Fitting an antibody to the carrier domain of fusarin C synthetase

How does an antibody grip a surface where oily side chains lie beside small polar residues and exposed backbone? Covering nonpolar groups is generally favorable, but each hydrogen bond must compete with water. This site on the carrier domain of fusarin C synthetase, from Gibberella fujikuroi, mixes both kinds of chemistry across helices and loops. All structures and binding effects here are computed predictions, not laboratory measurements.

Target: KPLTETQERLKLGWLKALPFIDAAIGPDTDFFSAGGNSLRIVSLREYITREFGVTVSVFDLFQASTLGEMAAKIDGST

Starting antibody Fv: VH: EVTLKESGPALVKPTQTLTLTCTFSGFSLSTDNVDVGWIRQPPGKALEWLANIYYNDYKEYNPSLKNRLTISKDTSKNQVVLTMTNMDPVDTATYYCARLKKGAYDVWGQGTMVTVSS VL: DIQMTQSPSSLSASVGDRVTITCLASEDILIMIAWYQQKPGKAPKLLIYAINMLQSGVPSRFSGSGSGTDYTLTISSLQPEDFATYYCQQGGSSPVTFGGGTKVEIK

This is the structural model for those sequences.
Amino acid sequence: KPLTETQERLKLGWLKALPFIDAAIGPDTDFFSAGGNSLRIVSLREYITREFGVTVSVFDLFQASTLGEMAAKIDGST
Amino acid sequence: EVTLKESGPALVKPTQTLTLTCTFSGFSLSTDNVDVGWIRQPPGKALEWLANIYYNDYKEYNPSLKNRLTISKDTSKNQVVLTMTNMDPVDTATYYCARLKKGAYDVWGQGTMVTVSS
Amino acid sequence: DIQMTQSPSSLSASVGDRVTITCLASEDILIMIAWYQQKPGKAPKLLIYAINMLQSGVPSRFSGSGSGTDYTLTISSLQPEDFATYYCQQGGSSPVTFGGGTKVEIK
């Protein structure tokens, strides 16, 4: 399942924030079902700010927790 | 309609290894995005977390029970298995499996009481 | 490790009372705090997740609040079925930890 450009760039942030490398990360993969937690979502948010230049809240990322949903949040913030 | 059920021995002797199985109905470990944890509760005492296993097979263990716990999935049987070595009378408790969702346990099994005595 | 200090350990209240149970975390939890109700001989039941999100099927008299290290479960008007033990739980950092519990008894 091909990833969008935003999803590809976001996936790199996921790989840095998560404790386990999983090459099967797709649009429907849930951050919290891949070992994510509150501290790791903070690390991901820092990556998002740096990589995309947008501000998203920890709550937004908690709610929109799949790769696809997060990417859509990022796109909607630009 | 999602249910979890623990199974295993009710009585274990000290030093023996406890094996508990959590069997799921209403969802599939192989296709659904499901995380599972184990929690125990000694009689009259508070809840104590034991382990989590995530959909991607990432595993976390209570460090106070270091090297005694192993958690694994058998997706073909729709089961999660917890093994705890070197059982002791202080490990007497009700053991629960529960579905983990974004840091909270939203569906629990009924629990299974395990007594450890000589 | 994040310790959850729950208070009070027990309380007595009458039907209709407003009940407040507090959890103090040793470190900032951010979002992942949950509250459970447990009746004797039964498994815990999730009431509140993510600080203030009401689990499906839970009456609206239950509410959660807080931030940082201080979190509160409130029962706005205690009902006969609410006499139980309540636990807070953080899932923000591994290991997962629970509070010591608060037993709510009928006065």

HC and LC mark the antibody's heavy and light chains, and numbering runs sequentially along each chain.

Round 1 changes HC asparagine 56 to tyrosine, and the design ranks better. In CDR-H2, the asparagine touches target Ala34 and hydrogen-bonds to its backbone. Tyrosine gives up that bond but lies against target Ile21, Ala23, Thr29, Ser33 and Ala34, bonding backbone to backbone with Ser33. Broader coverage probably explains the gain, and the mutation is kept.

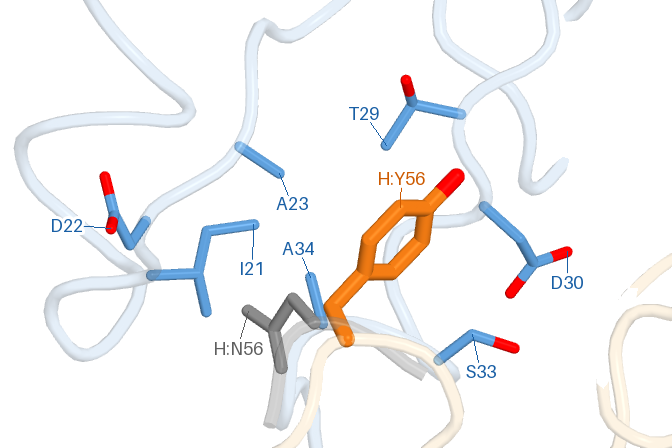
HC asparagine 56 to tyrosine near target Ile21, Thr29 and Ala34, with the old side chain gray, the new one orange and target residues blue. Each close-up shows one of several predicted models, with close polar atoms joined by dashes; the text counts only contacts that most of the models share.

Round 2 combines HC tyrosine 55 to arginine with LC isoleucine 31 to phenylalanine, a pair predicted to be harmful. Arginine rests against target Ser33, while the phenylalanine in CDR-L1 trades target Phe59 for Ser38 and Ile41. HC Tyr56 loses its backbone bond and HC Tyr54 leaves target Gly35. Either mutation could be disturbing the fit, and both are dropped.

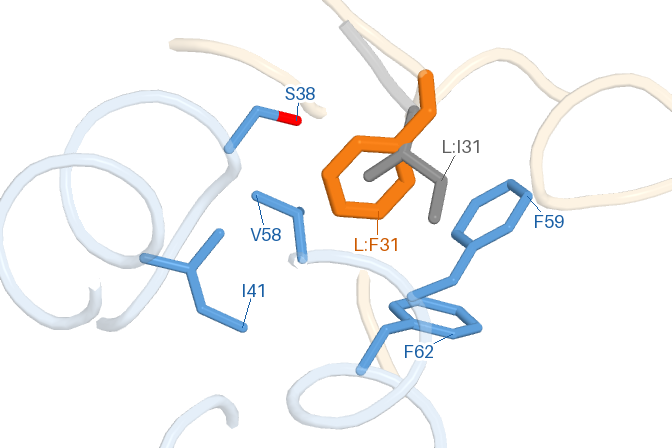
LC isoleucine 31 to phenylalanine near target Val58, Phe59 and Phe62.

Round 3, HC asparagine 33 to glutamate in CDR-H1, is predicted to be harmless but no help. Glutamate still hydrogen-bonds to target Ser33 and adds a bond to the backbone of target Asp30. Repulsion between the two acids may offset this, as may the lost bond from HC Asp35 to target Ser33. Asparagine stays.

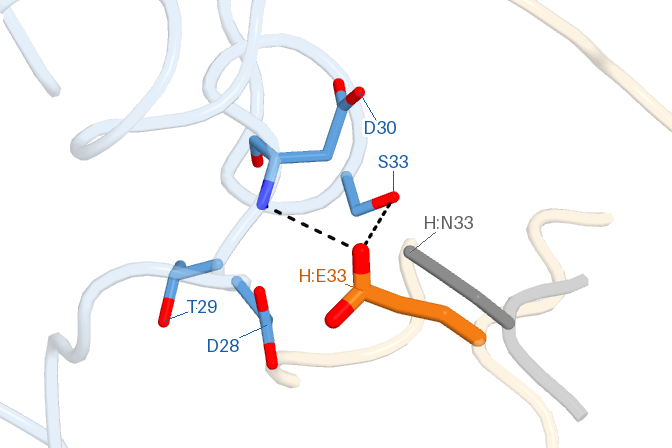
HC asparagine 33 to glutamate near target Asp30 and Ser33.

Round 4 changes HC aspartate 35 to asparagine and LC leucine 30 to isoleucine, making the antibody more likely to bind, by the model. HC position 35 sheds its charge and its hydrogen bond to target Ser33. Isoleucine keeps leucine's contacts with target Ser38 and Val42 and adds Leu39 and Val58, suggesting a better match to this nonpolar patch. HC Lys102 also gains a bond to the backbone of target Gln63. The credit cannot be divided, and both mutations join the best design so far.

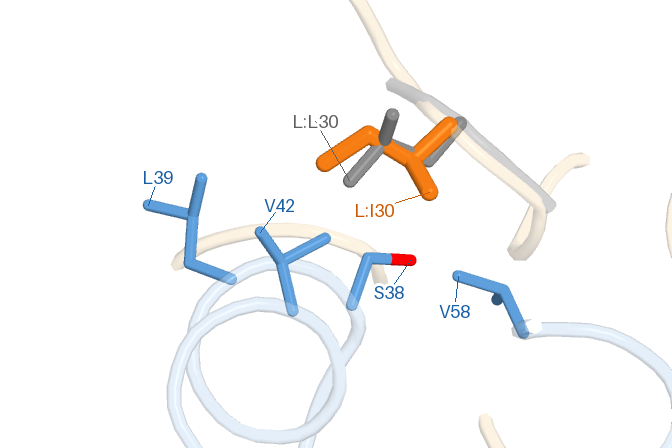
LC leucine 30 to isoleucine near target Leu39, Val42 and Val58.

In round 5, HC asparagine 33 to serine and LC isoleucine 30 to threonine leave the ranking about the same. Serine hydrogen-bonds to target Ser33, which asparagine only grazes here. Threonine holds target Val42 and Val58 but releases Ser38 and Leu39. Gain and loss may cancel, and neither is adopted.

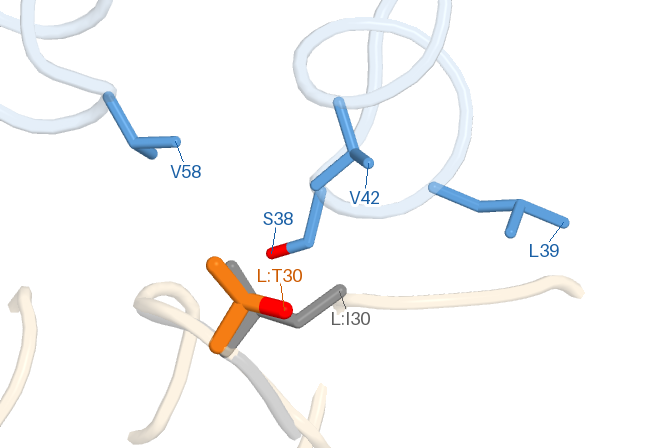
LC isoleucine 30 to threonine near target Ser38, Leu39 and Val42.

Round 6 takes HC tyrosine 58 to asparagine and ranks worse. Contacts with target Pro19 and Gly35 give way to a hydrogen bond with the backbone of target Ala34, and HC Tyr56 loses its backbone bond. The new polar contact apparently cannot repay these losses, so tyrosine remains.

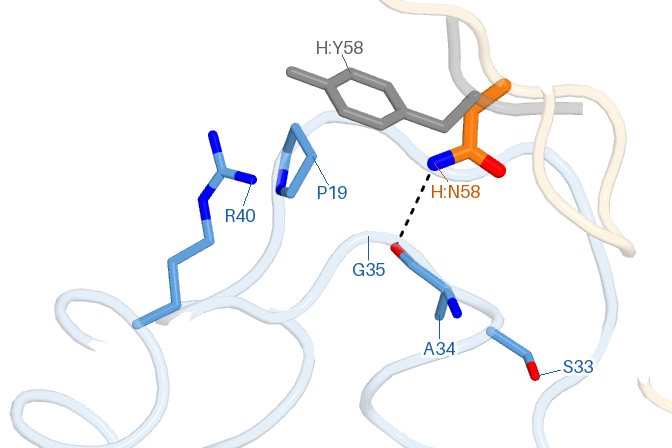
HC tyrosine 58 to asparagine near target Pro19, Ala34 and Gly35.

Round 7 reverts HC asparagine 35 to aspartate and HC tyrosine 56 to asparagine, and is predicted to be harmful. Hydrogen bonds to target Ser33 and Ala34 return, but HC position 56 now lies against only target Phe20 and Ala34. LC Tyr49 and Met53 also lose touch with target Phe62 and Phe59, respectively. This agrees with round 1, although the aspartate may contribute. Both reversions are discarded.

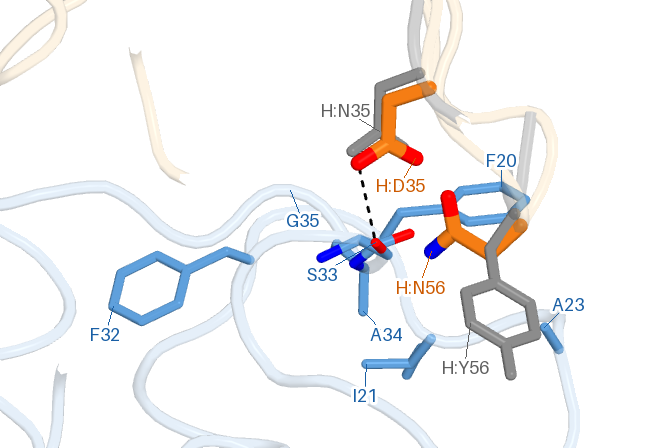
HC tyrosine 56 to asparagine and HC asparagine 35 to aspartate near target Phe20, Ser33 and Ala34.

Round 8 pairs HC tyrosine 56 to leucine with LC glycine 92 to alanine, and the result ranks better. Leucine lets go of target Ala23 and Thr29 but retains Ile21, Ser33, Ala34 and the backbone bond, while HC Tyr55 settles against target Ser33. In CDR-L3, alanine preserves glycine's backbone bonds to target Ser38 and Leu39. Leucine may fit more neatly, or alanine may stiffen its loop; the contacts do not say which. Both are carried forward.

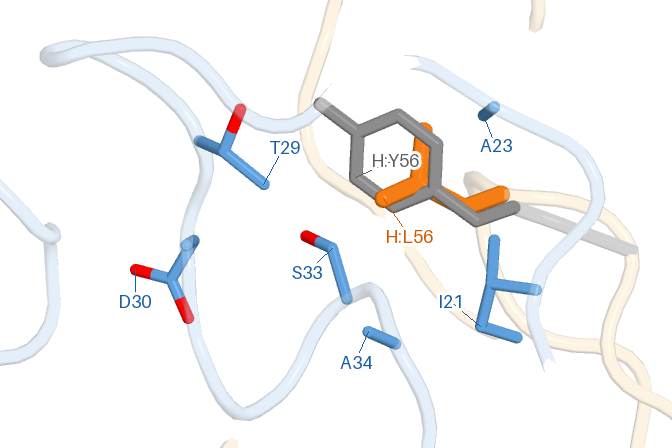
HC tyrosine 56 to leucine near target Ile21, Ser33 and Ala34.

With HC tyrosine 55 to tryptophan and HC leucine 56 to asparagine, the round 9 design is less likely to bind, by the model. Tryptophan adds a bond to the backbone of target Ser33, but asparagine exchanges all of leucine's contacts for target Phe20. HC Asn33 and Tyr54 also part from target Ser33. The loop seems to sit less well, and the pair is rejected.

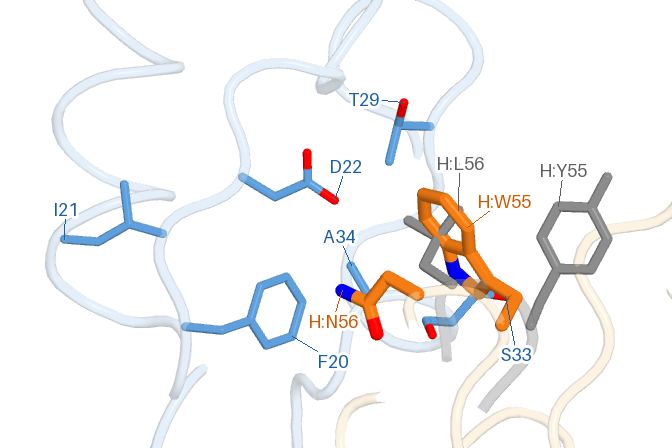
HC leucine 56 to asparagine and HC tyrosine 55 to tryptophan near target Phe20, Ile21 and Ser33.

Round 10, LC serine 93 to alanine, makes no clear difference to the ranking. Both residues touch target Leu39, so the hydroxyl appears dispensable. Serine is retained.

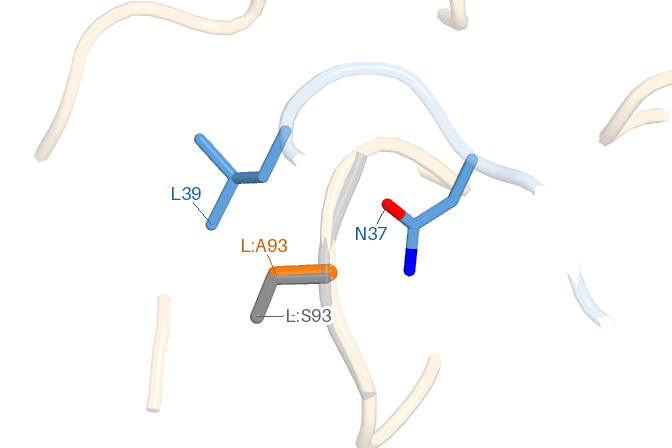
LC serine 93 to alanine near target Asn37 and Leu39.

Round 11 changes HC tyrosine 58 to valine and is predicted to be harmless. Valine keeps target Pro19 and touches Ala34 in place of Gly35. Read alongside round 6, this suggests that nonpolar contact with the proline matters more than an aromatic ring. With nothing gained, tyrosine stays.

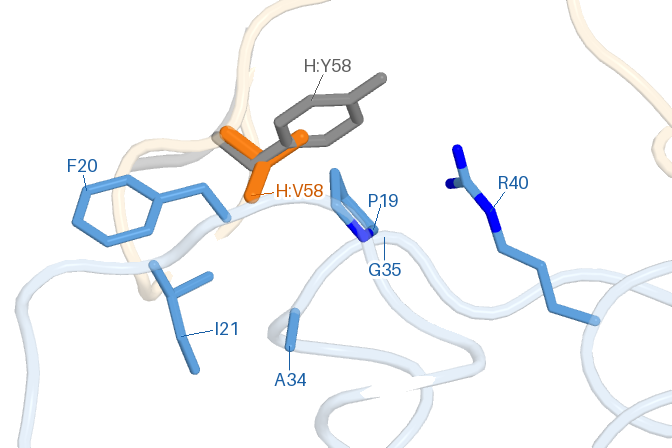
HC tyrosine 58 to valine near target Pro19, Ala34 and Gly35.

Round 12 introduces HC tyrosine 54 to leucine and HC leucine 56 to arginine, and ranks far worse. The new leucine only brushes target Ser33 and Gly35, where tyrosine sits closely. Arginine forms a salt bridge with target Asp22 and touches Ala24, but abandons Ile21, Ser33 and Ala34. A charge pair, probably exposed to water, seems poor compensation for losses at both positions. Neither is kept.

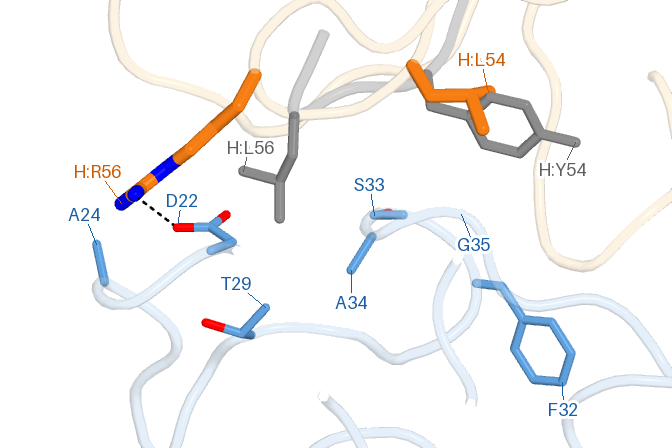
HC leucine 56 to arginine and HC tyrosine 54 to leucine near target Asp22, Ser33 and Gly35.

In round 13, HC asparagine 33 to histidine and HC leucine 56 to isoleucine are together predicted to be harmful. Histidine loses the hydrogen bond to target Ser33. Isoleucine touches target Ala23 and Ala34 but loses Ile21 and Ser33, backbone bond included. Branching close to the backbone may suit this spot poorly, though histidine could equally be responsible. The best design so far stands.

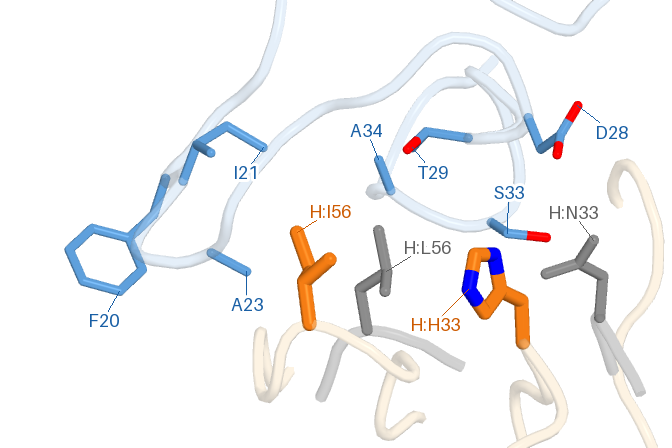
HC leucine 56 to isoleucine and HC asparagine 33 to histidine near target Ile21, Ser33 and Ala34.

Round 14 changes HC lysine 102 to isoleucine and LC glycine 91 to leucine, leaving the design far less likely to bind, by the model. The lysine, in CDR-H3, lies against target Phe32 and Phe62 and hydrogen-bonds to target Ser65 and the backbone of Phe62 and Gln63. Isoleucine keeps the packing but cannot make these bonds. LC position 91 stays at the margin of target Asn37 and Ser38. The lost bonds are the likelier cause, though replacing glycine could strain its loop. Both mutations are dropped.

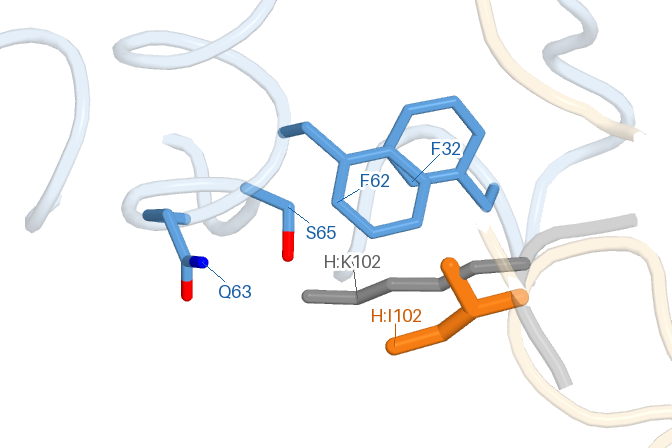
HC lysine 102 to isoleucine near target Phe32, Phe62, Gln63 and Ser65.

Round 15, LC methionine 32 to threonine, ranks about level. Methionine's packing against target Phe32, Asn37, Ser38 and Phe62 disappears, leaving a hydrogen bond to Ser38, and LC Ile29 loses its own bond to that serine. The contacts do not explain this tolerance. Methionine remains.

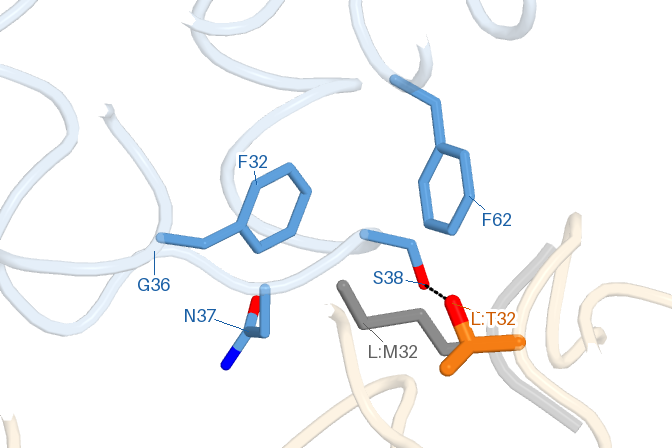
LC methionine 32 to threonine near target Phe32, Ser38 and Phe62.

Round 16 combines LC isoleucine 31 to valine with LC methionine 32 to tyrosine and ranks worse. The shorter valine no longer reaches target Val58, while tyrosine loses target Asn37 and the backbone bond to Ser38. LC Ile29 also loses its bond, and LC Ile30 leaves target Leu39. The bulky ring may shift CDR-L1, but its effect is not isolated. Neither is adopted.

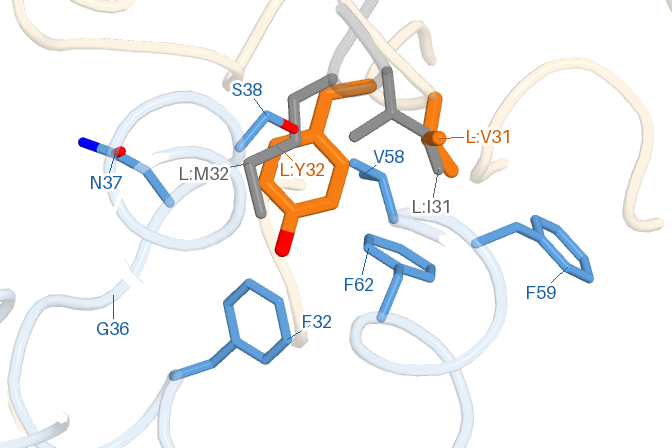
LC methionine 32 to tyrosine and LC isoleucine 31 to valine near target Ser38, Val58 and Phe62.

The best design overall comes from round 8 and ranks far better than the start, with a confidently predicted interface. It carries HC Asn35, HC Leu56, LC Ile30 and LC Ala92.

Final antibody Fv: VH: EVTLKESGPALVKPTQTLTLTCTFSGFSLSTDNVNVGWIRQPPGKALEWLANIYYLDYKEYNPSLKNRLTISKDTSKNQVVLTMTNMDPVDTATYYCARLKKGAYDVWGQGTMVTVSS VL: DIQMTQSPSSLSASVGDRVTITCLASEDIIIMIAWYQQKPGKAPKLLIYAINMLQSGVPSRFSGSGSGTDYTLTISSLQPEDFATYYCQQGASSPVTFGGGTKVEIK

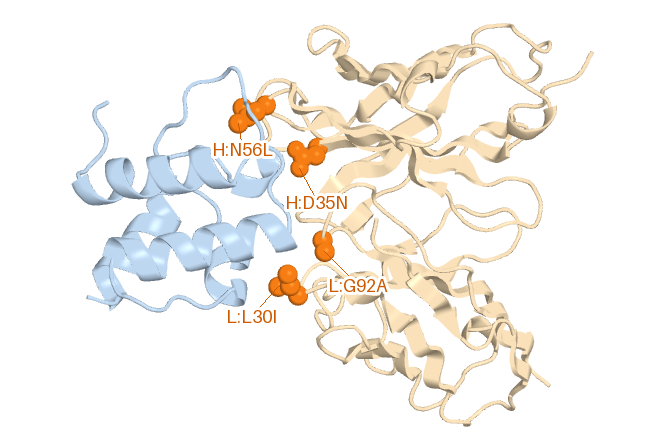
The final complex, with the target pale blue, the antibody pale orange and side chains that differ from the start as orange spheres.

Against this target, the predictions favor close packing supported by hydrogen bonds to backbone. HC position 56 does best with leucine or tyrosine, which cover target Ile21 and Ala34 while keeping the backbone bond to Ser33. HC position 58 suits tyrosine or valine against target Pro19. The favored design also keeps HC Tyr54 over target Ser33 and Gly35, HC Asn35 bonded to the backbone of target Phe32, and HC Lys102, whose long carbon chain and polar tip match the surface around target Phe62.

On the light chain, the predictions favor isoleucines at positions 30 and 31 against the target's nonpolar helical patch, with LC Ala92 bonded to the backbone of target Ser38 and Leu39. HC position 33 and LC positions 32 and 93 tolerate some change. The clearest thing to avoid is asparagine at HC position 56 or 58. Paired mutations also caution against arginine or isoleucine at HC position 56, aromatic rings at LC positions 31 and 32, and removing the polar tip of HC Lys102.